Q: The target is an Hpt domain-containing protein from Planctomycetota.

Target sequence: MPVPPNTPGPQSQQSPIVSEFASDPDMAELVALFVQEMPARLASLKASWQSQELSEVQRLAHQIKGASGGYGFSQVGSAAAALEKSLIALSEGSSRSSTDELRSKFDELISLCQRVRT

Starting antibody Fv, numbered sequentially along each chain: VH: QVQLVQSGAEVKKPGASVKVSCKASGYISPKDIINWVRQATGQGLEWMGGMIPFFEPAGYAQKFQGRVTMTTNTAISTAYMELSSLRSEDTAVYYCVRASQYSSGSSRNSYLDPWGQGTLVTVSS VL: QSVLTQPPSASGTPGQRVTISCSGSSSNIGRYYVSWYQQLPGTAPKLLIYSNNKRPSGVPDRFSGSKSGTSASLAIGGLQSEDEADYYCAARDGPSPLTGVFGGGTRLTVL

The two are predicted to dock like this:
């Protein structure tokens, strides 16, 4: 089978992240819905970031933080929390994160979200 | 024990919108789905939609598609149902209800418990 | 029309056993568990039966449920005057956990 023509970045080759609740029969369908909806959330995050709508990025990060923890994706939740925390501090004028620092947190969240699987 | 407390009765004119709130007084699990059900006077129960409170995906009954929106504010444990383009036929008691997921070793199933107390919405000209 | 079909009314005298049927399809009752709800006049519905045949705490054992194929049945033995109420079956409908359906309801009269 031929290898796809795309040149994979390091993040596109990384191992999948599966839910801590993958074997819980009560959670399986809800986890599947979370994973199924992730591409749309990523698109919204990227669009809001590109448009510099940081309040919307903050809202989306907050939502991902809560949902990821609830559906057993704690690594994703931690990355979302870190981004949200920096954006709250920026919006309140209590710290000034560098562009590089915010970009790094955003990129890490995107990378982790791309890896979630059932 | 979870209780669901809904906003008070509303009177609306045709063409308006209504937004009913449903506040949970206990822990809402990631396993929970919030359903909205209505009942016109002397009529049966009618399922309107279900929504995952942590994660916004909703399923709406086809009859209400395009007129209903279900949302949450998880910081205050509150779900909302908004119905637009109201008509006199929308006069009903509107219930929020938790769909409790449970393990049975087979197909995923849920049952509706607890129910909110209901919100009467009257649409009259 | 309701996706799940129930008789619109049922009746009995005190002490009798009555049954209320609920007819569905392979997309709902044929695949998923049935629950039943009792609605006393002027009140919100209350869970009566879940998982086809299980009673929550506080529901008398004269209430029982069963399921066969795409149909379900609620039985009320030793009928009492306080059983006069509307009864609804419900089930998940289709592959999404977000969707459900109700029966049209059965008004039970105790003569």
């Amino acid at each position: 089978m031929p290898v796809p023509p795309n040149t994979p970045g390091p993040q596109s080759q990384q191992s999948p992240i599966v839910s801590e609740f993958a074997s819980d029969p009560d959670m399986a369908e809800l986890v599947a819905l979370f994973v199924q909806e992730m591409p749309a959330r990523l698109a919204s995050l990227k669009a809001s970031w590109q448009s510099q709508e940081l309040s919307e990025v903050q809202r989306l990060a907050h939502q991902i933080k809560g949902a990821s923890g609830g559906y057993g994706f704690s690594q994703v939740g931690s990355a979302a929390a870190a981004l949200e925390k920096s954006l709250i501090a920026l919006s309140e004028g209590s710290s000034r994160s560098s562009t590089d620092e915010l970009r790094s947190k955003f990129d890490e969240l995107i990378s982790l979200c791309q890896r979630v699987r059932t | 024990q979870v209780q669901l407390v809904q906003s008070g009765a509303e009177v609306k004119k045709p063409g308006a919108s209504v937004k009913v709130s449903c506040k949970a007084s206990g822990y809402i699990s990631p396993k929970d789905i919030i359903n909205w059900v209505r009942q016109a006077t002397g009529q049966g129960l009618e399922w309107m939609g279900g929504m995952i409170p942590f994660f916004e995906p909703a399923g709406y009954a086809q009859k209400f598609q395009g007129r209903v929106t279900m949302t949450t504010n998880t910081a205050i444990s509150t779900a909302y149902m908004e119905l637009s383009s109201l008509r006199s036929e929308d006069t009903a008691v509107y219930y929020c209800v938790r769909a409790s997921q449970y393990s049975s070793g087979s197909s995923r199933n849920s049952y509706l418990d607890p129910w909110g107390q209901g919100t009467l919405v009257t649409v009259s000209s | 029309q309701s996706v799940l079909t129930q008789p619109p009314s049922a009746s009995g005298t005190p002490g009798q056993r009555v049954t209320i049927s609920c007819s569905g399809s392979s997309s709902n009752i044929g695949r998923y568990y049935v629950s039943w709800y009792q609605q006393l006049p002027g009140t919100a519905p209350k869970l009566l039966i879940y998982s086809n045949n299980k009673r929550p705490s506080g529901v008398p054992d004269r209430f029982s449920g069963s399921k066969s194929g795409t149909s379900a049945s609620l039985a009320i033995g030793g009928l009492q005057s306080e059983d006069e109420a509307d009864y609804y079956c419900a089930a998940r409908d289709g592959p999404s956990p977000l969707t459900g359906v109700f029966g049209g309801g059965t008004r039970l009269t105790v003569l």

A: All structures and binding changes here are computed predictions, not laboratory measurements.

Q: What happens in VH with valine in place of Ile52, methionine in place of Phe55 and glycine in place of Arg108?

A: The variant is predicted to bind more weakly. In CDR-H2, Met55 keeps the ring's contacts with target Leu33, Phe34 and Tyr71 but loses Glu37, Arg41 and Ala67, while Val52 settles against Tyr71. In CDR-H3, Gly108 gives up a hydrogen bond to the target's Pro25 backbone and packing against Asp26 and Glu29. Either set of losses could matter.

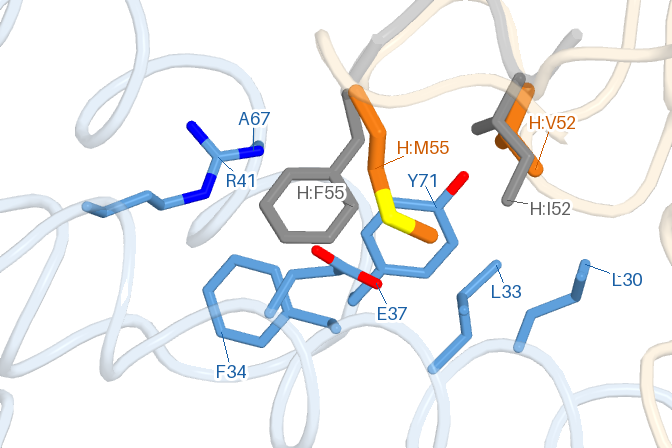
VH methionine in place of Phe55 and valine in place of Ile52, with old side chains gray, new ones orange and target residues, including Leu33 and Tyr71, blue. Each close-up shows one of several predicted models, with close polar atoms joined by dashes; the text goes by what most predictions agree on, which may be fewer bonds.

Q: And VH methionine in place of Phe55, glycine in place of Glu56 and phenylalanine in place of Tyr102?

A: These mutations are predicted to destabilize the complex. Met55 sheds the same contacts, and positions 56 and 102 lose their light touches on target Gln63 and Asp26. VH Phe54 also shifts from target Tyr71 to Gly66.

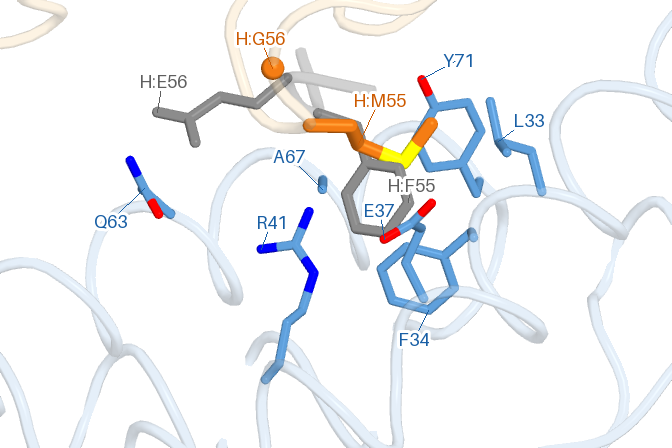
VH methionine in place of Phe55 and glycine in place of Glu56, with target Phe34, Gln63 and Tyr71.

Q: What about VH methionine in place of Phe55 and asparagine in place of Gln101, plus VL histidine in place of Tyr33?

A: Weaker binding is predicted. Originally VH Gln101 grazes target Asp26 and Leu30, and VL Tyr33 has no lasting contact. The variant cannot be placed reliably, so its contacts offer no explanation.

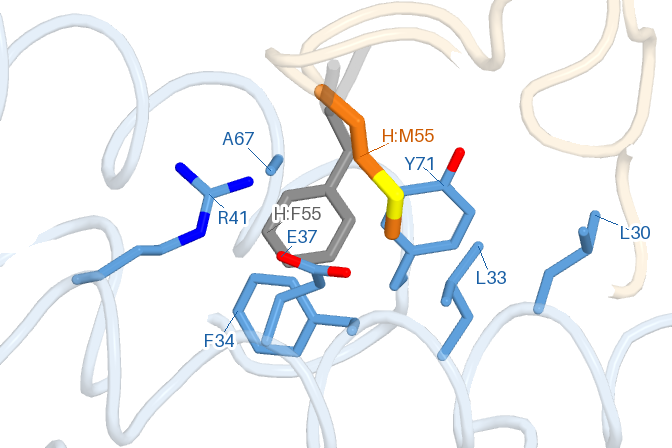
VH methionine in place of Phe55, with target Leu33, Phe34 and Tyr71.

Q: Suppose VH has asparagine in place of Pro30 and tryptophan in place of Gln101, and VL has histidine in place of Arg92?

A: That is predicted to destabilize the complex greatly. The new arrangement is uncertain, but the mutations may disturb both VH Pro30's fit against target Gly70 and Tyr71 and VL Arg92's salt bridge to target Glu29.

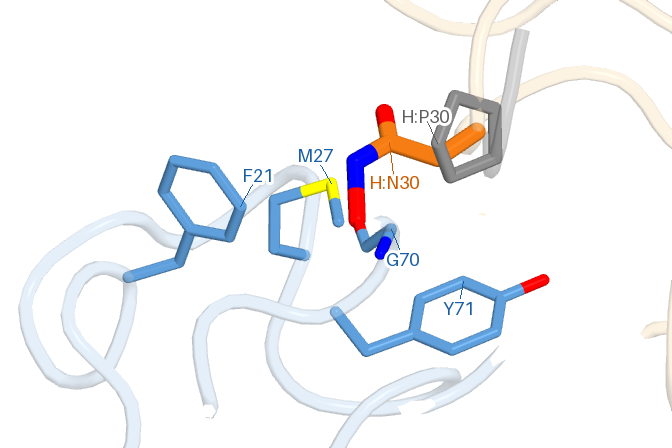
VH asparagine in place of Pro30, with target Gly70 and Tyr71.

Q: How do VH alanine in place of Lys31 and aspartate in place of Glu56 fare?

A: The pair is predicted to bind far more weakly, with no dependable structure. Lys31, in CDR-H1, lies against target Met27 and forms a salt bridge with Asp26. Alanine lacks the reach and charge, a plausible cause, though VH Asp56 may contribute.

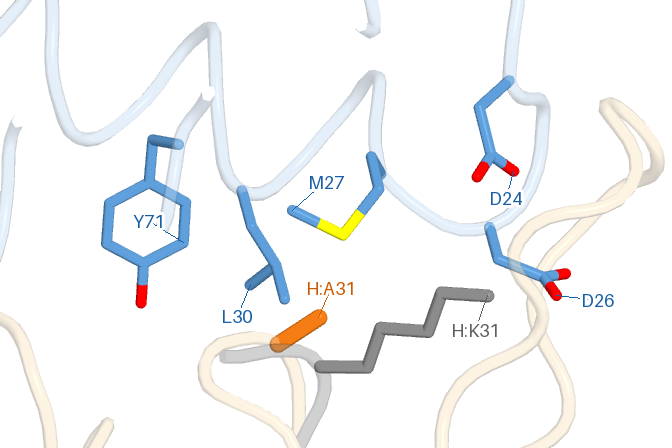
VH alanine in place of Lys31, overlaid on the earlier pose, with target Asp26 and Met27.

Q: And just valine in place of VH Ser103?

A: Predicted binding weakens. This CDR-H3 serine has a backbone hydrogen bond with target Asp26. A branched side chain may fit poorly there, although the variant's placement is unresolved.

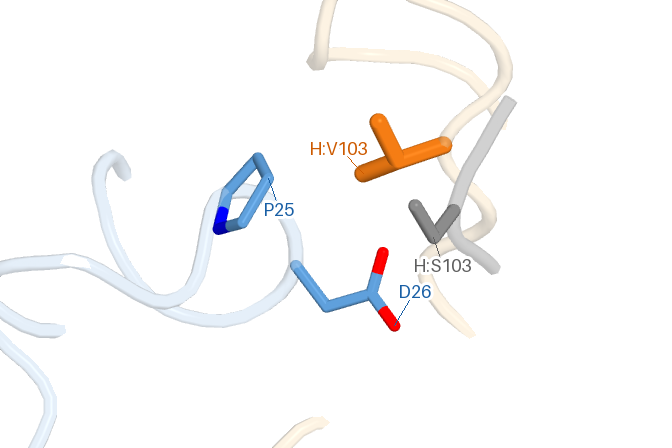
VH valine in place of Ser103, with target Pro25 and Asp26.

Q: What of VH arginine in place of Tyr102 with threonine in place of Ser103?

A: The complex is predicted to be less stable. Arg102 finds no steady partner, Thr103 loses the hydrogen bond to target Asp26, and VH Phe55 loses its backbone bond to target Arg41. Threonine branches like valine, again suggesting that position 103 prefers something smaller.

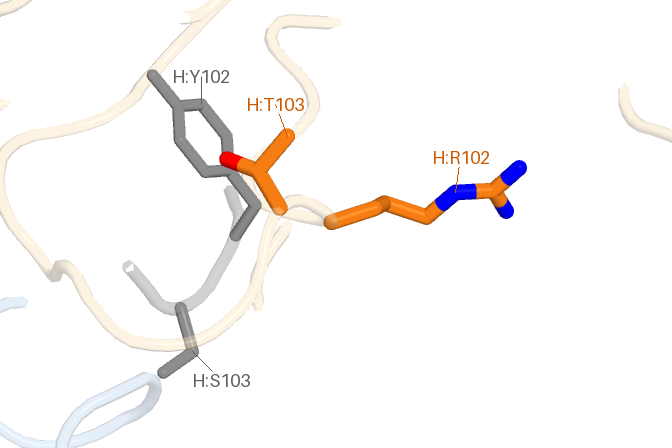
VH threonine in place of Ser103 and arginine in place of Tyr102, with the old binder overlaid on the new pose.

Q: In VL, what about asparagine in place of Arg92, valine in place of Pro97 and phenylalanine in place of Leu98?

A: Much weaker binding is expected, and no trustworthy pose emerges. CDR-L3 loses the arginine that pairs with target Glu29 and the proline resting on Glu29 and Leu33. These seem likelier causes than replacing VL Leu98, which makes no regular contact.

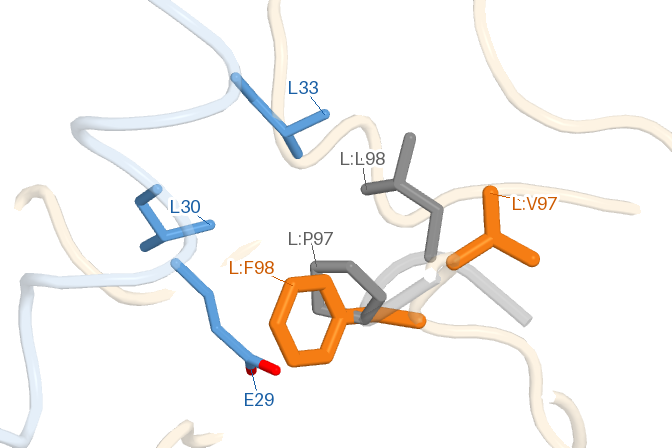
VL valine in place of Pro97 and phenylalanine in place of Leu98, overlaid on the earlier pose, with target Glu29 and Leu33.

Q: And VH methionine in place of Pro57 with glycine in place of Ser106?

A: This is predicted to stabilize the complex, and it replaces the starting design as the current lead. Pro57 only brushes target Arg41, whereas the longer methionine lies against Leu33 and Glu37 on a target helix. VH Glu56 gains a backbone hydrogen bond with Arg41. Position 106 stays off the target, but glycine could help through loop shape.

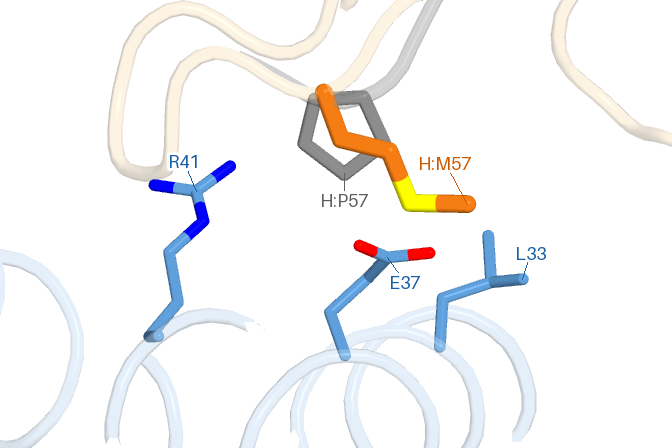
VH methionine in place of Pro57, with target Leu33, Glu37 and Arg41.

Q: What does histidine in place of VH Gln101 do?

A: Predicted binding is essentially unchanged, so the current lead stays. Histidine packs against target Asp26, but VH Glu56 loses its bond to target Arg41, perhaps an even trade.

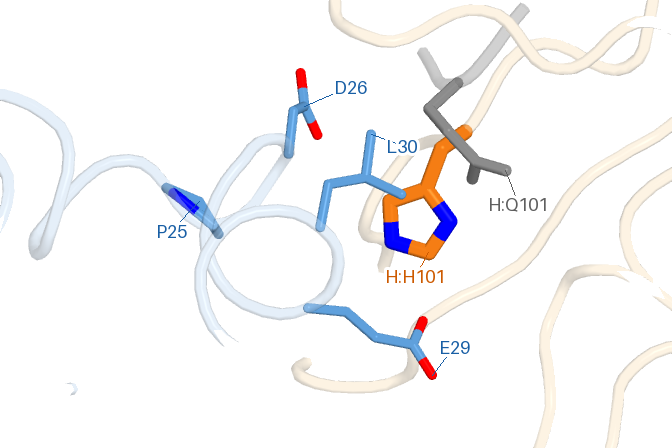
VH histidine in place of Gln101, with target Asp26 and Leu30.

Q: And methionine in place of VH Phe55 alone?

A: It is predicted to bind more tightly and becomes the current lead. Here Phe55 contacts target Phe34, Glu37, Arg41 and Ala67. Methionine instead nestles among Leu30, Leu33, Phe34 and Tyr71, keeping the backbone bond to Arg41. VH Glu56 trades its own Arg41 bond for contact with target Gln63. A flexible nonpolar chain seems to suit this hydrophobic patch. The earlier setbacks with it may reflect the accompanying mutations or the absence of VH Met57 and Gly106.

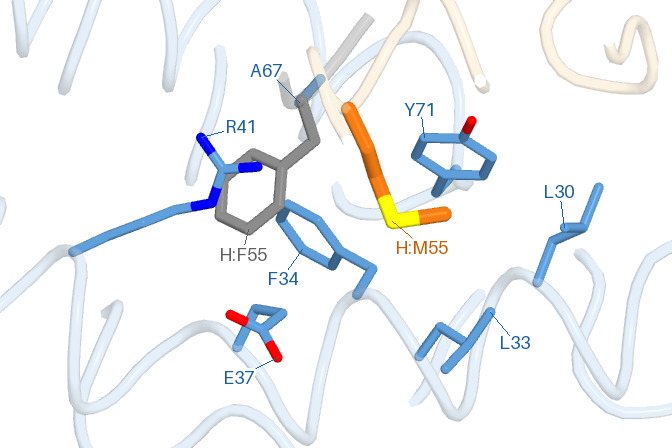
VH methionine in place of Phe55, with target Leu30, Leu33, Phe34 and Tyr71.

Q: How about VH histidine in place of Lys31, phenylalanine in place of Tyr102 and aspartate in place of Asn109?

A: Together they are predicted to destabilize the complex. His31 still touches target Met27 but loses Asp26, salt bridge included. Contacts at the other two positions are unchanged, which points toward the missing charge.

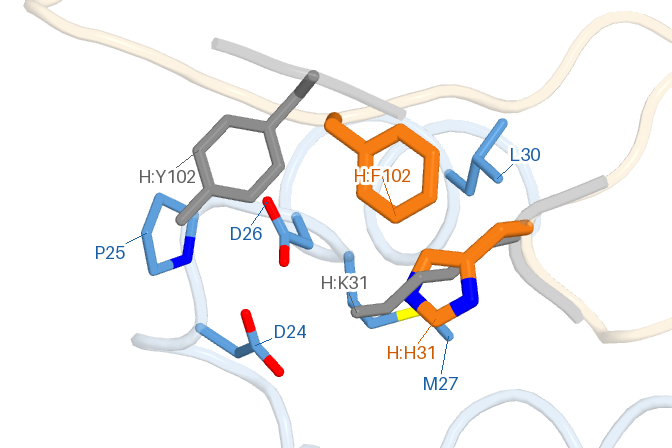
VH histidine in place of Lys31 and phenylalanine in place of Tyr102, with target Asp26 and Met27.

Q: And histidine in place of both VH Lys31 and Gln101?

A: This variant is predicted to bind more weakly. The salt bridge to target Asp26 disappears again, and His101 only skims that residue. Since His101 alone is neutral in an earlier lead, losing lysine is the likelier cause.

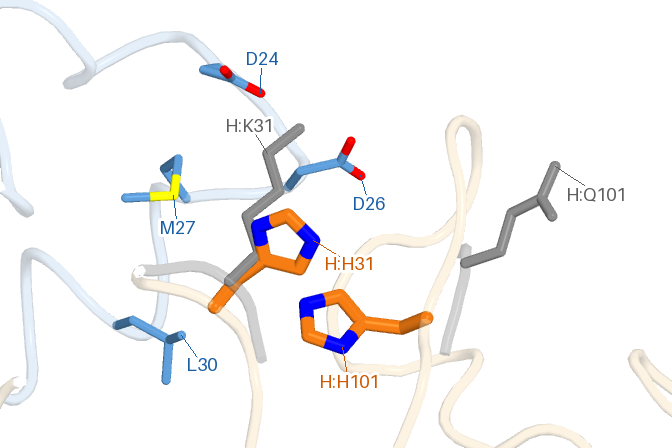
VH histidine in place of Lys31 and Gln101, with target Asp26, Met27 and Leu30.

Q: What happens with valine in place of VH Met55?

A: A large destabilization is predicted. Valine keeps target Phe34, Tyr71 and the backbone bond to Arg41 but loses Leu30 and Leu33. It appears too short to span the patch, so being hydrophobic is probably not enough.

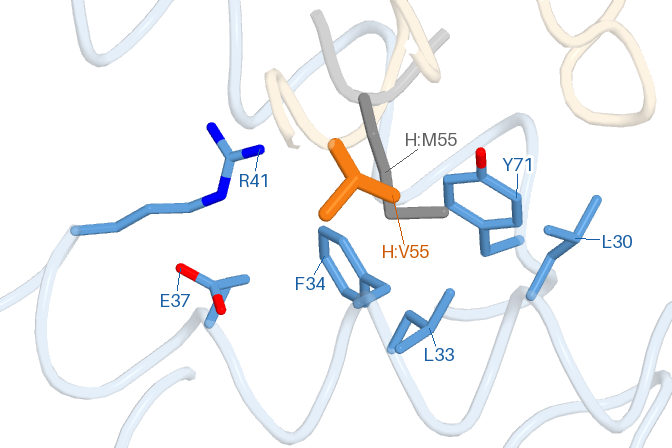
VH valine in place of Met55, with target Leu30, Leu33, Phe34 and Tyr71.

Q: What about VH phenylalanine in place of Tyr102 and histidine in place of Arg108, with VL glutamate in place of Arg92?

A: Binding is predicted to weaken. The VL salt bridge to target Glu29 gives way to two neighboring negative charges. Their repulsion probably outweighs the new packing of VH His108 on target Glu29 and VH Gln101 on target Leu30.

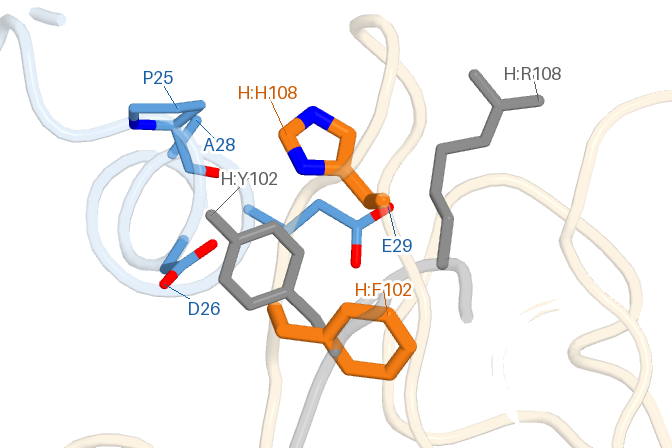
VH histidine in place of Arg108 and phenylalanine in place of Tyr102, with target Asp26 and Glu29.

Q: And VH phenylalanine in place of Tyr102, lysine in place of Ser107 and aspartate in place of Asn109?

A: The variant is predicted to bind more tightly and becomes the current lead. Phe102 still only grazes target Asp26, and positions 107 and 109 have no stable contact before or after, so direct contacts don't explain the gain. VH Gln101 now rests on target Leu30, possibly because CDR-H3 settles differently.

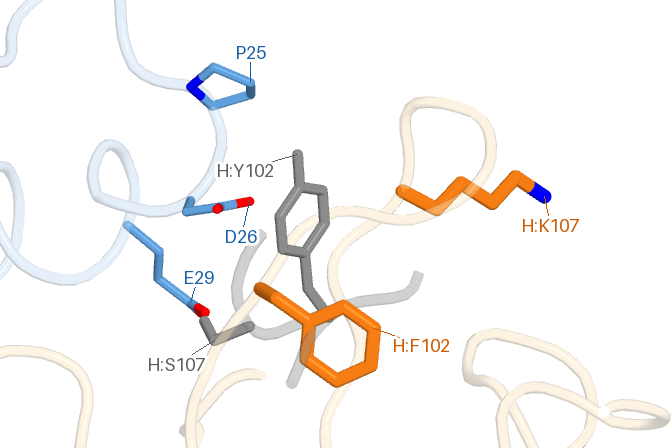
VH phenylalanine in place of Tyr102 and lysine in place of Ser107, with target Pro25, Asp26 and Glu29.

Q: Which design is best overall?

A: The current lead, carrying VH Met55, Met57, Phe102, Gly106, Lys107 and Asp109. It is predicted to bind far more tightly than the start, with a confidently modelled interface.

Its sequence: VH: QVQLVQSGAEVKKPGASVKVSCKASGYISPKDIINWVRQATGQGLEWMGGMIPFMEMAGYAQKFQGRVTMTTNTAISTAYMELSSLRSEDTAVYYCVRASQFSSGGKRDSYLDPWGQGTLVTVSS VL: QSVLTQPPSASGTPGQRVTISCSGSSSNIGRYYVSWYQQLPGTAPKLLIYSNNKRPSGVPDRFSGSKSGTSASLAIGGLQSEDEADYYCAARDGPSPLTGVFGGGTRLTVL

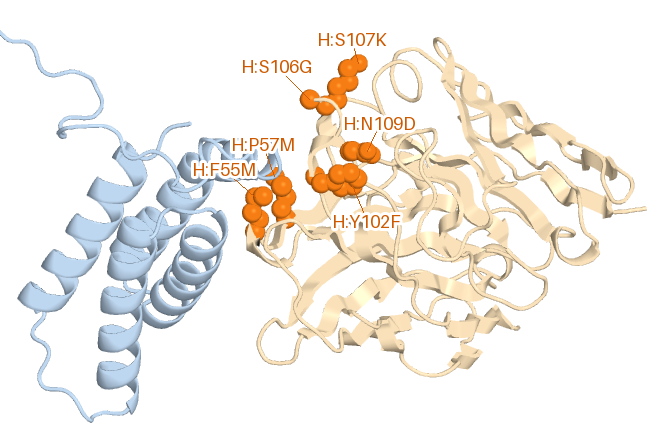
The whole final complex, target pale blue and binder pale orange, with side chains that differ from the start as orange spheres.

Q: What does this target want from a binder?

A: The predictions favor long, flexible nonpolar side chains in CDR-H2: VH Met55 across target Leu30, Leu33, Phe34 and Tyr71, alongside VH Met57 against target Glu37. They also favor positive charges facing the target's acids, with VH Lys31 at Asp26, and VH Arg108 and VL Arg92 at Glu29. Around these, the rings of VH Pro30 and Phe54 cover target Gly70 and Tyr71, VL Pro97 meets target Glu29 and Leu33, and the small VH Ser103 hydrogen-bonds with target Asp26.

They argue against a short side chain at VH 55, branching at VH 103, and removing or reversing the positive charge at VH 31 or VL 92, although the evidence on charge comes only from combined mutations.